Scientist: The target, a bacterial acyl CoA:acetate/3-ketoacid CoA transferase, has this sequence: MQSHADLIVDGAVVTVSSSSGMGCPDAVLAAIGERFQRAGHPQNITSIHPIAAGDMYGVKGIDHLAQPGLLAKVIAGSYPSGPSSMTPPLIWQMINDNAIPAWNLPSGILFDMHREAAAHRPGVLTQTGMDTYVDPLLQGGAMNEKAAQQSLVERVRFANDDWLFFPSTSQVAAIRAAGGDHSRYHCR

The starting minibinder is: SRLLDLLDADDREDFARDFRDFFRRFFRRGGRDEREVERAANELARELREKGYSAFAANRAVNFFTEAADYGGGDFFDDDAFNFYNFLELFRRR

Backbone model:
């Protein structure tokens, strides 16, 4: 666990996934958060969660990373809401305070972005999602003002047509729970 | 801009009602597979924008809709585990 956390460098783009029924790699995320508390590193990482970034049963998940200076940017299929608490998870406090940019994109697109990164390609070019909430004309999945002021998803003109471009962002590390599956999922 | 503003107190009550009405219509139809949820999320975002809610509020609603659809099934609003105060806090600035 500590050796995986030691591989995450400043500015890393980390894709975090889980297998069906296994939850997230919580111990690795905790180790990253603890290293930051102890040593002040890594700093300013981007975290990408194709499946939910924690669960409704108290698994912290991304909240281990929800610390100023550690997490600089986050992209997820969904963010945990904390269903039994009057206080939102730490990640929602950061999103609401506009402390870091945050996006909601469908998990299938996030898996495709990861696959493109693994293939050393620049991203996903598709017409899927045009005129939906992921379309930049409709705020491109932005969860707060910081995300809305940046271009994660782009409209591009290519081969005499309009497309959406989702850049590959997993250029440094991928973290998976034990028994991970490379198949596309939605959570559950 | 005002398109990204979080909801004030009066708008939050109307927003909660509009979201509940949409959620109940979707689960009355019984759809739960990935493609049905994605289509419903797109429809939810469109309906909220048409009612005058910001694109930002609509995008946050999509996040919560996707999470809740995985959790609650057809009995979602009949389940005490759903906490509307936590839902509304996702739309509140500090």
């Amino acid at each position: 666990m500590q050796s995986h956390a030691d591989l995450i460098v400043d500015g890393a783009v980390v894709t975090v996934s889980s297998s069906s029924g296994m939850g997230c790699p919580d111990a690795v995320l905790a180790a990253i958060g603890e290293r930051f508390q102890r040593a002040g590193h890594p700093q300013n990482i981007t975290s990408i969660h194709p499946i939910a970034a924690g669960d409704m049963y108290g698994v912290k998940g991304i909240d281990h990373l929800a610390q100023p200076g550690l997490l600089a940017k986050v992209i997820a299929g969904s963010y945990p809401s904390g269903p039994s608490s009057m206080t939102p998870p730490l990640i929602w406090q950061m999103i609401n305070d506009n402390a870091i940019p945050a996006w909601n994109l469908p998990s299938g697109i996030l898996f495709d972005m990861h696959r493109e990164a693994a293939a050393h390609r620049p991203g996903v070019l598709t017409q899927t999602g045009m005129d939906t909430y992921v379309d930049p004309l409709l705020q491109g999945g932005a969860m707060n003002e910081k995300a809305a002021q940046q271009s994660l998803v782009e409209r591009v003109r290519f081969a005499n047509d309009d497309w959406l471009f989702f850049p590959s962002t997993s250029q440094v590390a991928a973290i998976r729970a034990a028994g991970g599956d490379h198949s596309r999922y939605h959570c559950r | 801009s005002r398109l990204l503003d979080l909801l004030d107190a009066d708008d939050r009550e109307d927003f909660a009602r509009d979201f509940r009405d949409f959620f109940r219509r979707f689960f009355r139809r019984g759809g739960r597979d990935e493609r049905e949820v994605e289509r419903a999320a797109n429809e939810l975002a469109r309906e909220l924008r048409e009612k005058g809610y910001s694109a930002f509020a609509a995008n946050r609603a999509v996040n919560f809709f996707t999470e809740a659809a995985d959790y609650g099934g057809g009995d979602f609003f009949d389940d005490d585990a759903f906490n509307f105060y936590n839902f509304l806090e996702l739309f509140r600035r500090r």

Where do they meet?

Colleague: Mostly along the binder's helix 3, flanked by helices 2 and 4. It faces target loops around Tyr79, Tyr133 and Met143, plus the helical Trp92. All structures and binding effects here are inferred by computation, not observed. Each variant is compared with the parent, the best design so far.

Scientist: True or false: Phe56Leu would cost the binder some predicted binding.

Colleague: False; it is predicted to gain, and becomes the parent. In helix 3, phenylalanine lies against the target's Ala142, Met143 and Asn144, and leucine keeps Met143 and Asn144. A smaller hydrophobic side chain may fit this loop more comfortably, though the contacts show no obvious gain.

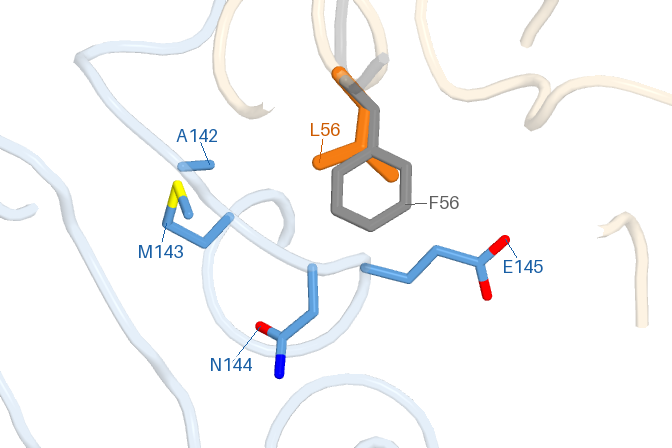
Phe56Leu beside target Ala142, Met143, Asn144 and Glu145, with the old side chain gray, the new one orange and target residues blue. Here and below, any dashes link polar atoms that lie close in one sampled model; only those that persist from model to model count as bonds in the text.

Scientist: What's the binding outcome of Arg49Ala?

Colleague: A predicted reduction. Arginine reaches from helix 2 to the target's Leu138, whereas alanine makes no lasting contact, and binder Arg60 also loses its packing against target Met143. Arginine's long hydrocarbon stem probably helps cover the leucine.

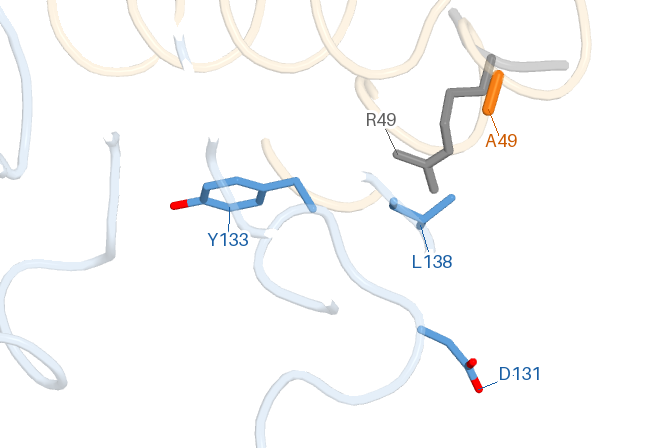
Arg49Ala with target Asp131, Tyr133 and Leu138.

Scientist: Give a verdict on Asn42Ser: tighter, looser or the same?

Colleague: About the same, as modelled, so the parent stays. Either small polar residue in helix 2 touches the target's Thr132. Elsewhere, binder Arg94 gains a salt bridge to target Asp97, while binder Glu38 leaves target Pro106.

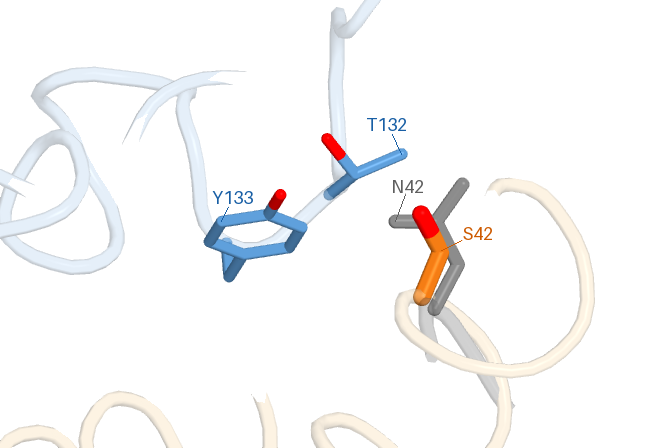
Asn42Ser with target Thr132 and Tyr133.

Scientist: Statement: Thr66Ile would impair recognition of the target. True?

Colleague: Not true; predicted recognition holds steady, and threonine stays. From helix 3 it only grazes the target's Gly77 and Ser78. Isoleucine rests against Ser78, but binder Phe64 loses target Trp92. Extra hydrocarbon seems to offer little beside this polar loop.

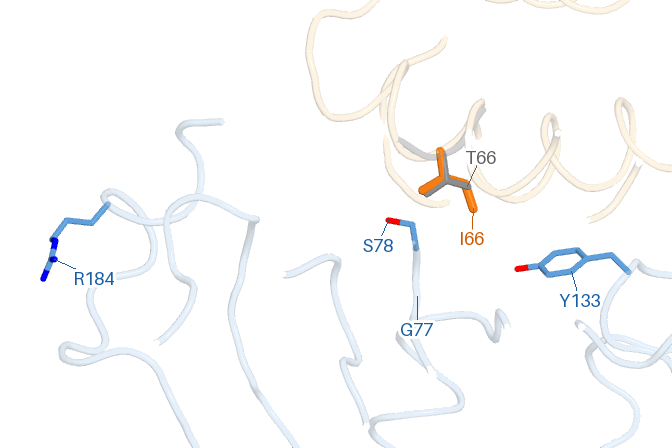
Thr66Ile with target Gly77, Ser78, Tyr133 and Arg184.

Scientist: Is Glu34Met likely to strengthen binding?

Colleague: No, it is predicted to be neutral and isn't kept. Neither side chain at this helix 2 position holds a contact with the target, which probably explains the indifference.

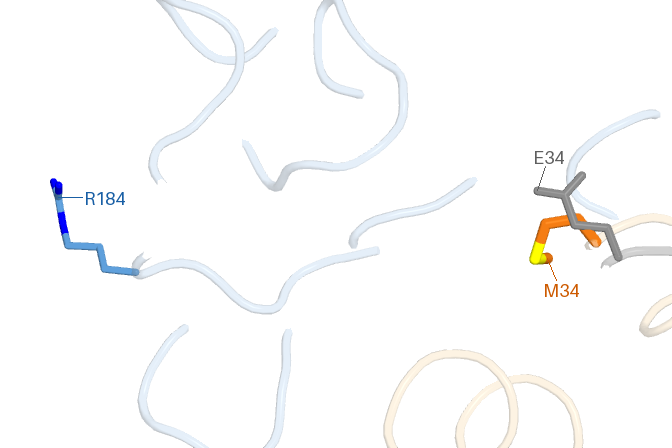
Glu34Met with target Arg184.

Scientist: True or false: Asn63Ala+Phe82Arg would cost some binding.

Colleague: False; predicted binding improves, and both replacements enter the parent. In helix 3, Asn63 touches the target's Ser78, Tyr79, Trp92 and Met143 and hydrogen-bonds to the Tyr79 backbone. Alanine gives up Ser78 and that bond but adds Asn104. In helix 4, Phe82 has no stable partner, while arginine reaches target Ser85 and Met86.

The binder also shifts: its Leu56 gains target Gln139 and Glu145, while its Arg60 and Glu67 lose hydrogen bonds to target Asn96 and Ser81, respectively. Alanine may let the helix settle closer, but neither replacement can be credited alone.

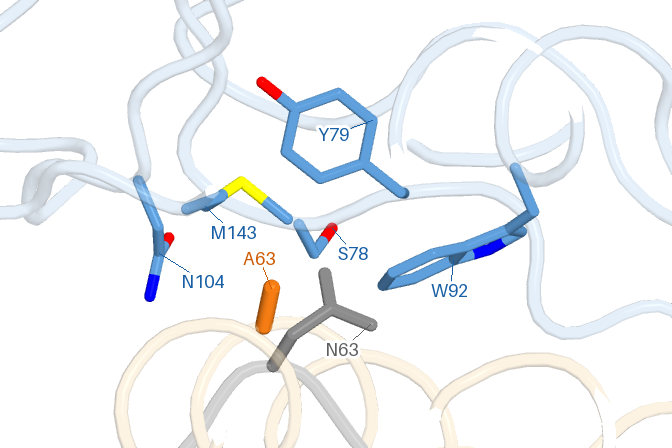
Asn63Ala with target Ser78, Tyr79, Trp92, Asn104 and Met143.

Scientist: What's the outcome of Thr66Lys?

Colleague: A predicted improvement, giving a new parent. Threonine now rests against the target's Ser78, whereas lysine hydrogen-bonds to the Gly77 backbone, Asn104 and Tyr133. Binder Glu34 and Glu38 also gain hydrogen bonds, to the target's Gly108 backbone and Tyr133, respectively. A long side chain ending in a donor seems to reach polar groups that threonine and isoleucine cannot.

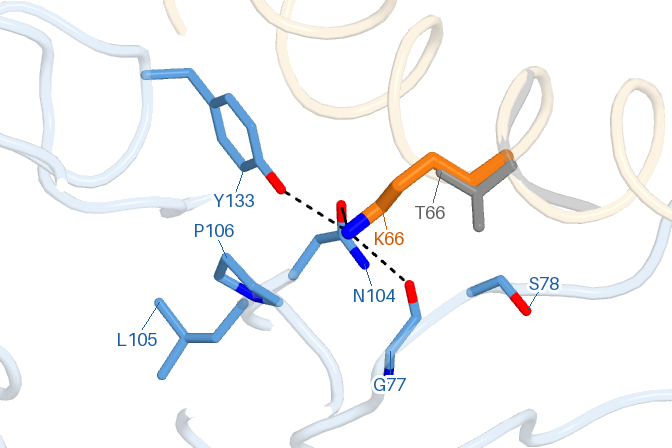
Thr66Lys with target Gly77, Ser78, Asn104 and Tyr133.

Scientist: Your verdict on Glu67Asn: tighter, looser or the same?

Colleague: The same, by prediction, so glutamate stays. From helix 3 it hydrogen-bonds to the target's Ser20 and lies against Pro80 and Ser81. The shorter asparagine bonds to Ser78 and Ser81 instead and adds Tyr79 contact, apparently an even trade.

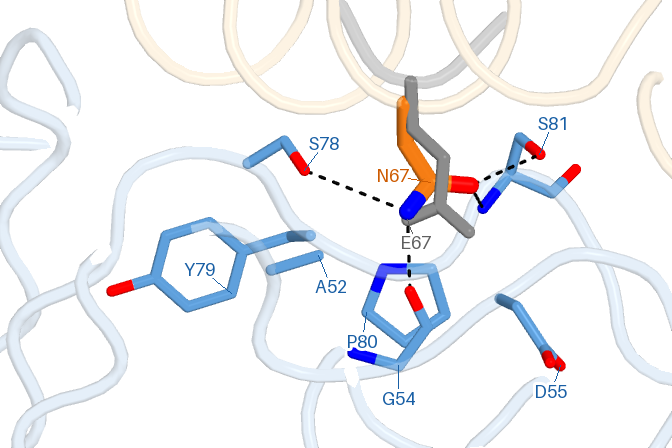
Glu67Asn with target Ser78, Tyr79, Pro80 and Ser81.

Scientist: Statement: Glu67Asp would impair recognition. True?

Colleague: Not true; modelled recognition is about level, and the parent stands. Aspartate also gives up the target's Ser20, bonding to the side chain and backbone of Ser81. This loop seems to accept several polar partners, charged or not.

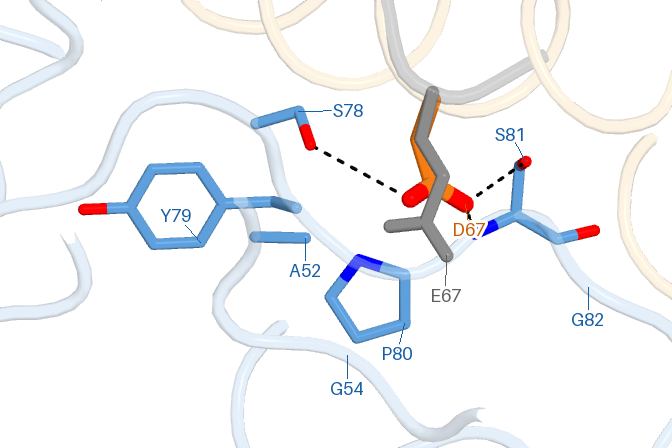
Glu67Asp with target Tyr79, Pro80 and Ser81.

Scientist: Is Val62Phe likely to strengthen binding?

Colleague: No, it is predicted to weaken it greatly. Valine in helix 3 sits against the target's Tyr133. Phenylalanine adds Asn104, but binder Glu34 and Glu38 lose their hydrogen bonds, and Glu38 leaves target Pro106. The ring probably crowds this spot and displaces helix 2.

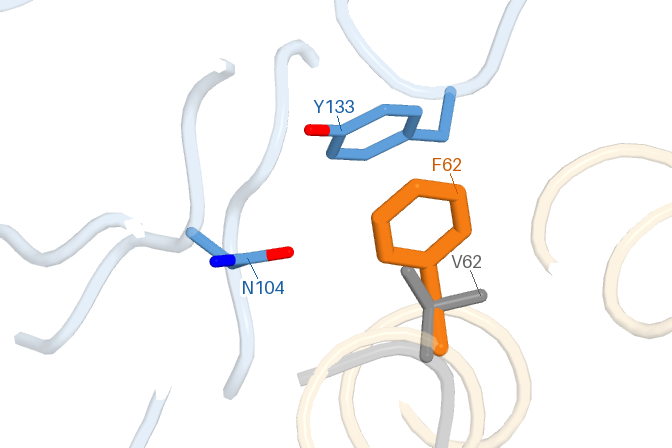
Val62Phe with target Asn104 and Tyr133.

Scientist: True or false: Ala45Glu would cost some binding.

Colleague: True, predicted binding is lost. Alanine in helix 2 just brushes the target's Tyr133, and glutamate makes fuller contact. However, binder Arg60 loses its bond to target Asn96, and binder Asn83 and Leu90 slip off target Ser81 and Gln93. The larger, charged residue may nudge the binder out of position.

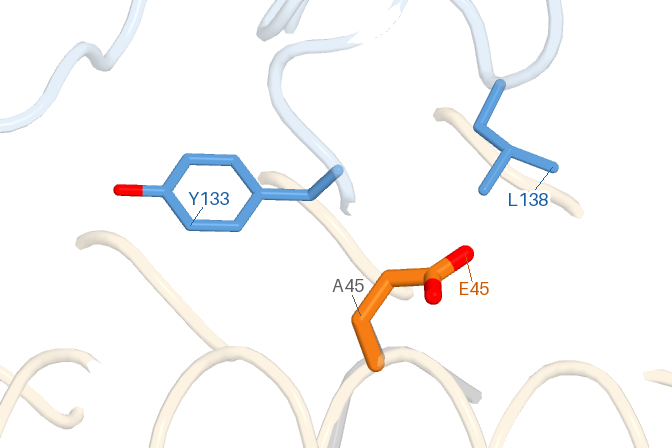
Ala45Glu with target Tyr133 and Leu138.

Scientist: What's the outcome of Asn59Leu+Ala63Trp?

Colleague: A large predicted reduction. The binder cannot be placed reliably, so the new contacts are unknown. In the parent's helix 3, Asn59 hydrogen-bonds to the target's Ala142 backbone, and Ala63 sits close enough for a backbone-to-backbone bond with target Tyr79. Leucine's side chain cannot hydrogen-bond, and tryptophan may not fit; either or both could be responsible.

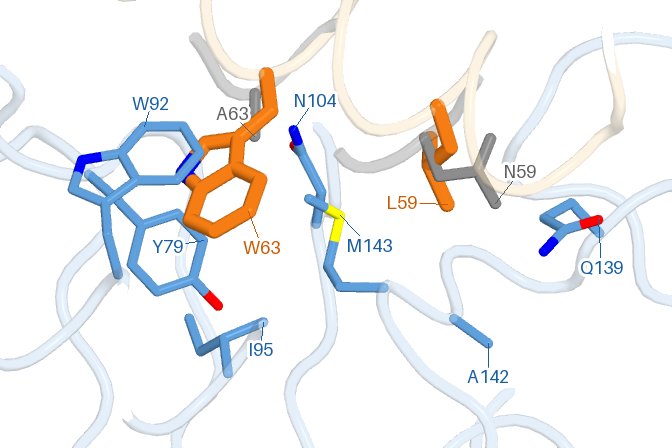
Asn59Leu+Ala63Trp with target Tyr79, Trp92, Asn104, Ala142 and Met143.

Scientist: A verdict on Asn83Asp: tighter, looser or the same?

Colleague: About the same in the predictions, so asparagine stays. Both residues lie against the target's Ser81, Gly82 and Pro83 from helix 4. Aspartate loses the hydrogen bonds to the Ser81 and Gly82 backbone, suggesting that these add little.

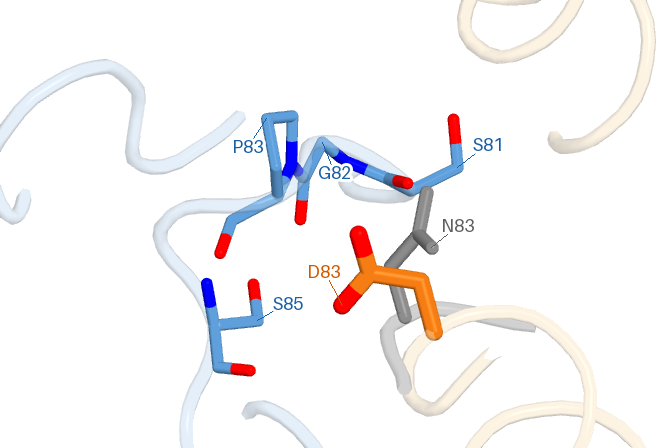
Asn83Asp with target Ser81, Gly82 and Pro83.

Scientist: Statement: Asn59Tyr would impair recognition. True?

Colleague: True, predicted recognition suffers badly. Asparagine nestles against the target's Gly141 and Met143 while bonding to Ala142. Tyrosine instead meets Tyr133, Leu138 and Gln139, bonding to the Leu138 backbone. Binder Arg49 loses Leu138, and binder Leu56 loses Gln139 and Ala142. The ring seems to abandon a snug polar fit and displace its neighbours.

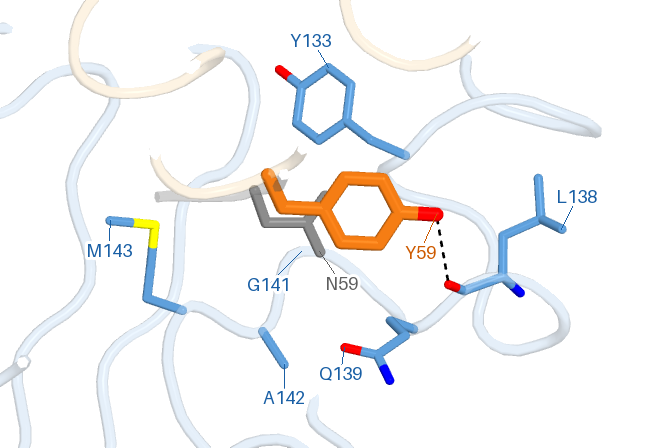
Asn59Tyr with target Tyr133, Leu138, Gln139, Ala142 and Met143.

Scientist: Is Ala45Pro+Leu56Val likely to strengthen binding?

Colleague: No, binding is expected to be far weaker. Proline, like alanine, hardly reaches the target's Tyr133. Valine keeps target Met143 and Asn144 but loses leucine's contacts with Gln139, Ala142 and Glu145, and binder Glu34 and Glu38 lose their hydrogen bonds. Proline may distort helix 2 and valine may be too short, but their effects cannot be separated.

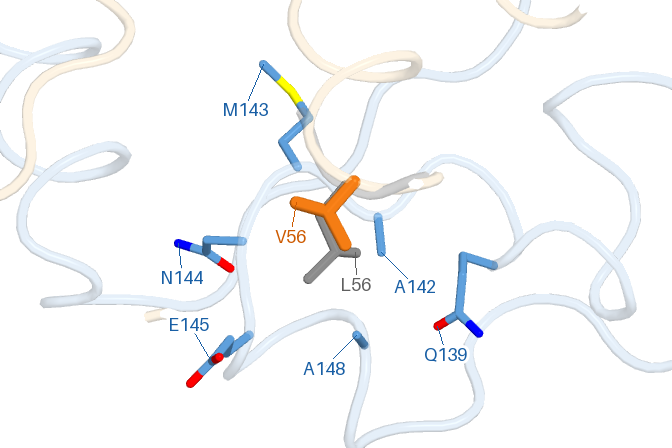
Leu56Val with target Gln139, Ala142, Met143, Asn144 and Glu145.

Scientist: Which design is best overall?

Colleague: The one carrying Phe56Leu+Asn63Ala+Thr66Lys+Phe82Arg. It is predicted to bind far better than the start, with a confidently modelled interface. Its sequence is: SRLLDLLDADDREDFARDFRDFFRRFFRRGGRDEREVERAANELARELREKGYSALAANRAVAFFKEAADYGGGDFFDDDARNFYNFLELFRRR

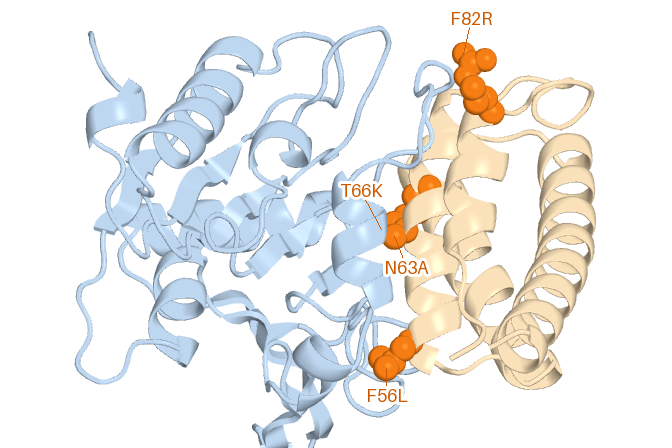
The final complex, with the target pale blue, the binder pale orange and side chains that differ from the start as orange spheres.

Scientist: So what does this target want from a binder?

Colleague: The predictions favor a close-fitting helix 3. That means leucine at 56 along the target's Met143 loop, asparagine at 59 bonding to the Ala142 backbone, compact valine at 62 against Tyr133, and a long donor, lysine, at 66 reaching Gly77, Asn104 and Tyr133. Alanine at 63 and arginine at 82 are favored as a pair. Binder Arg60 stays against target Trp92 and Met143, though it is never varied.

In helix 2, they favor a long side chain at 49 to cover target Leu138 and a small one at 45. Binder positions 42, 67 and 83 tolerate the polar alternatives tried. Avoid aromatic bulk at 59 and 62, glutamate at 45, and the pairs Asn59Leu+Ala63Trp and Ala45Pro+Leu56Val. A new local contact is a poor bargain when it loosens the rest of the interface.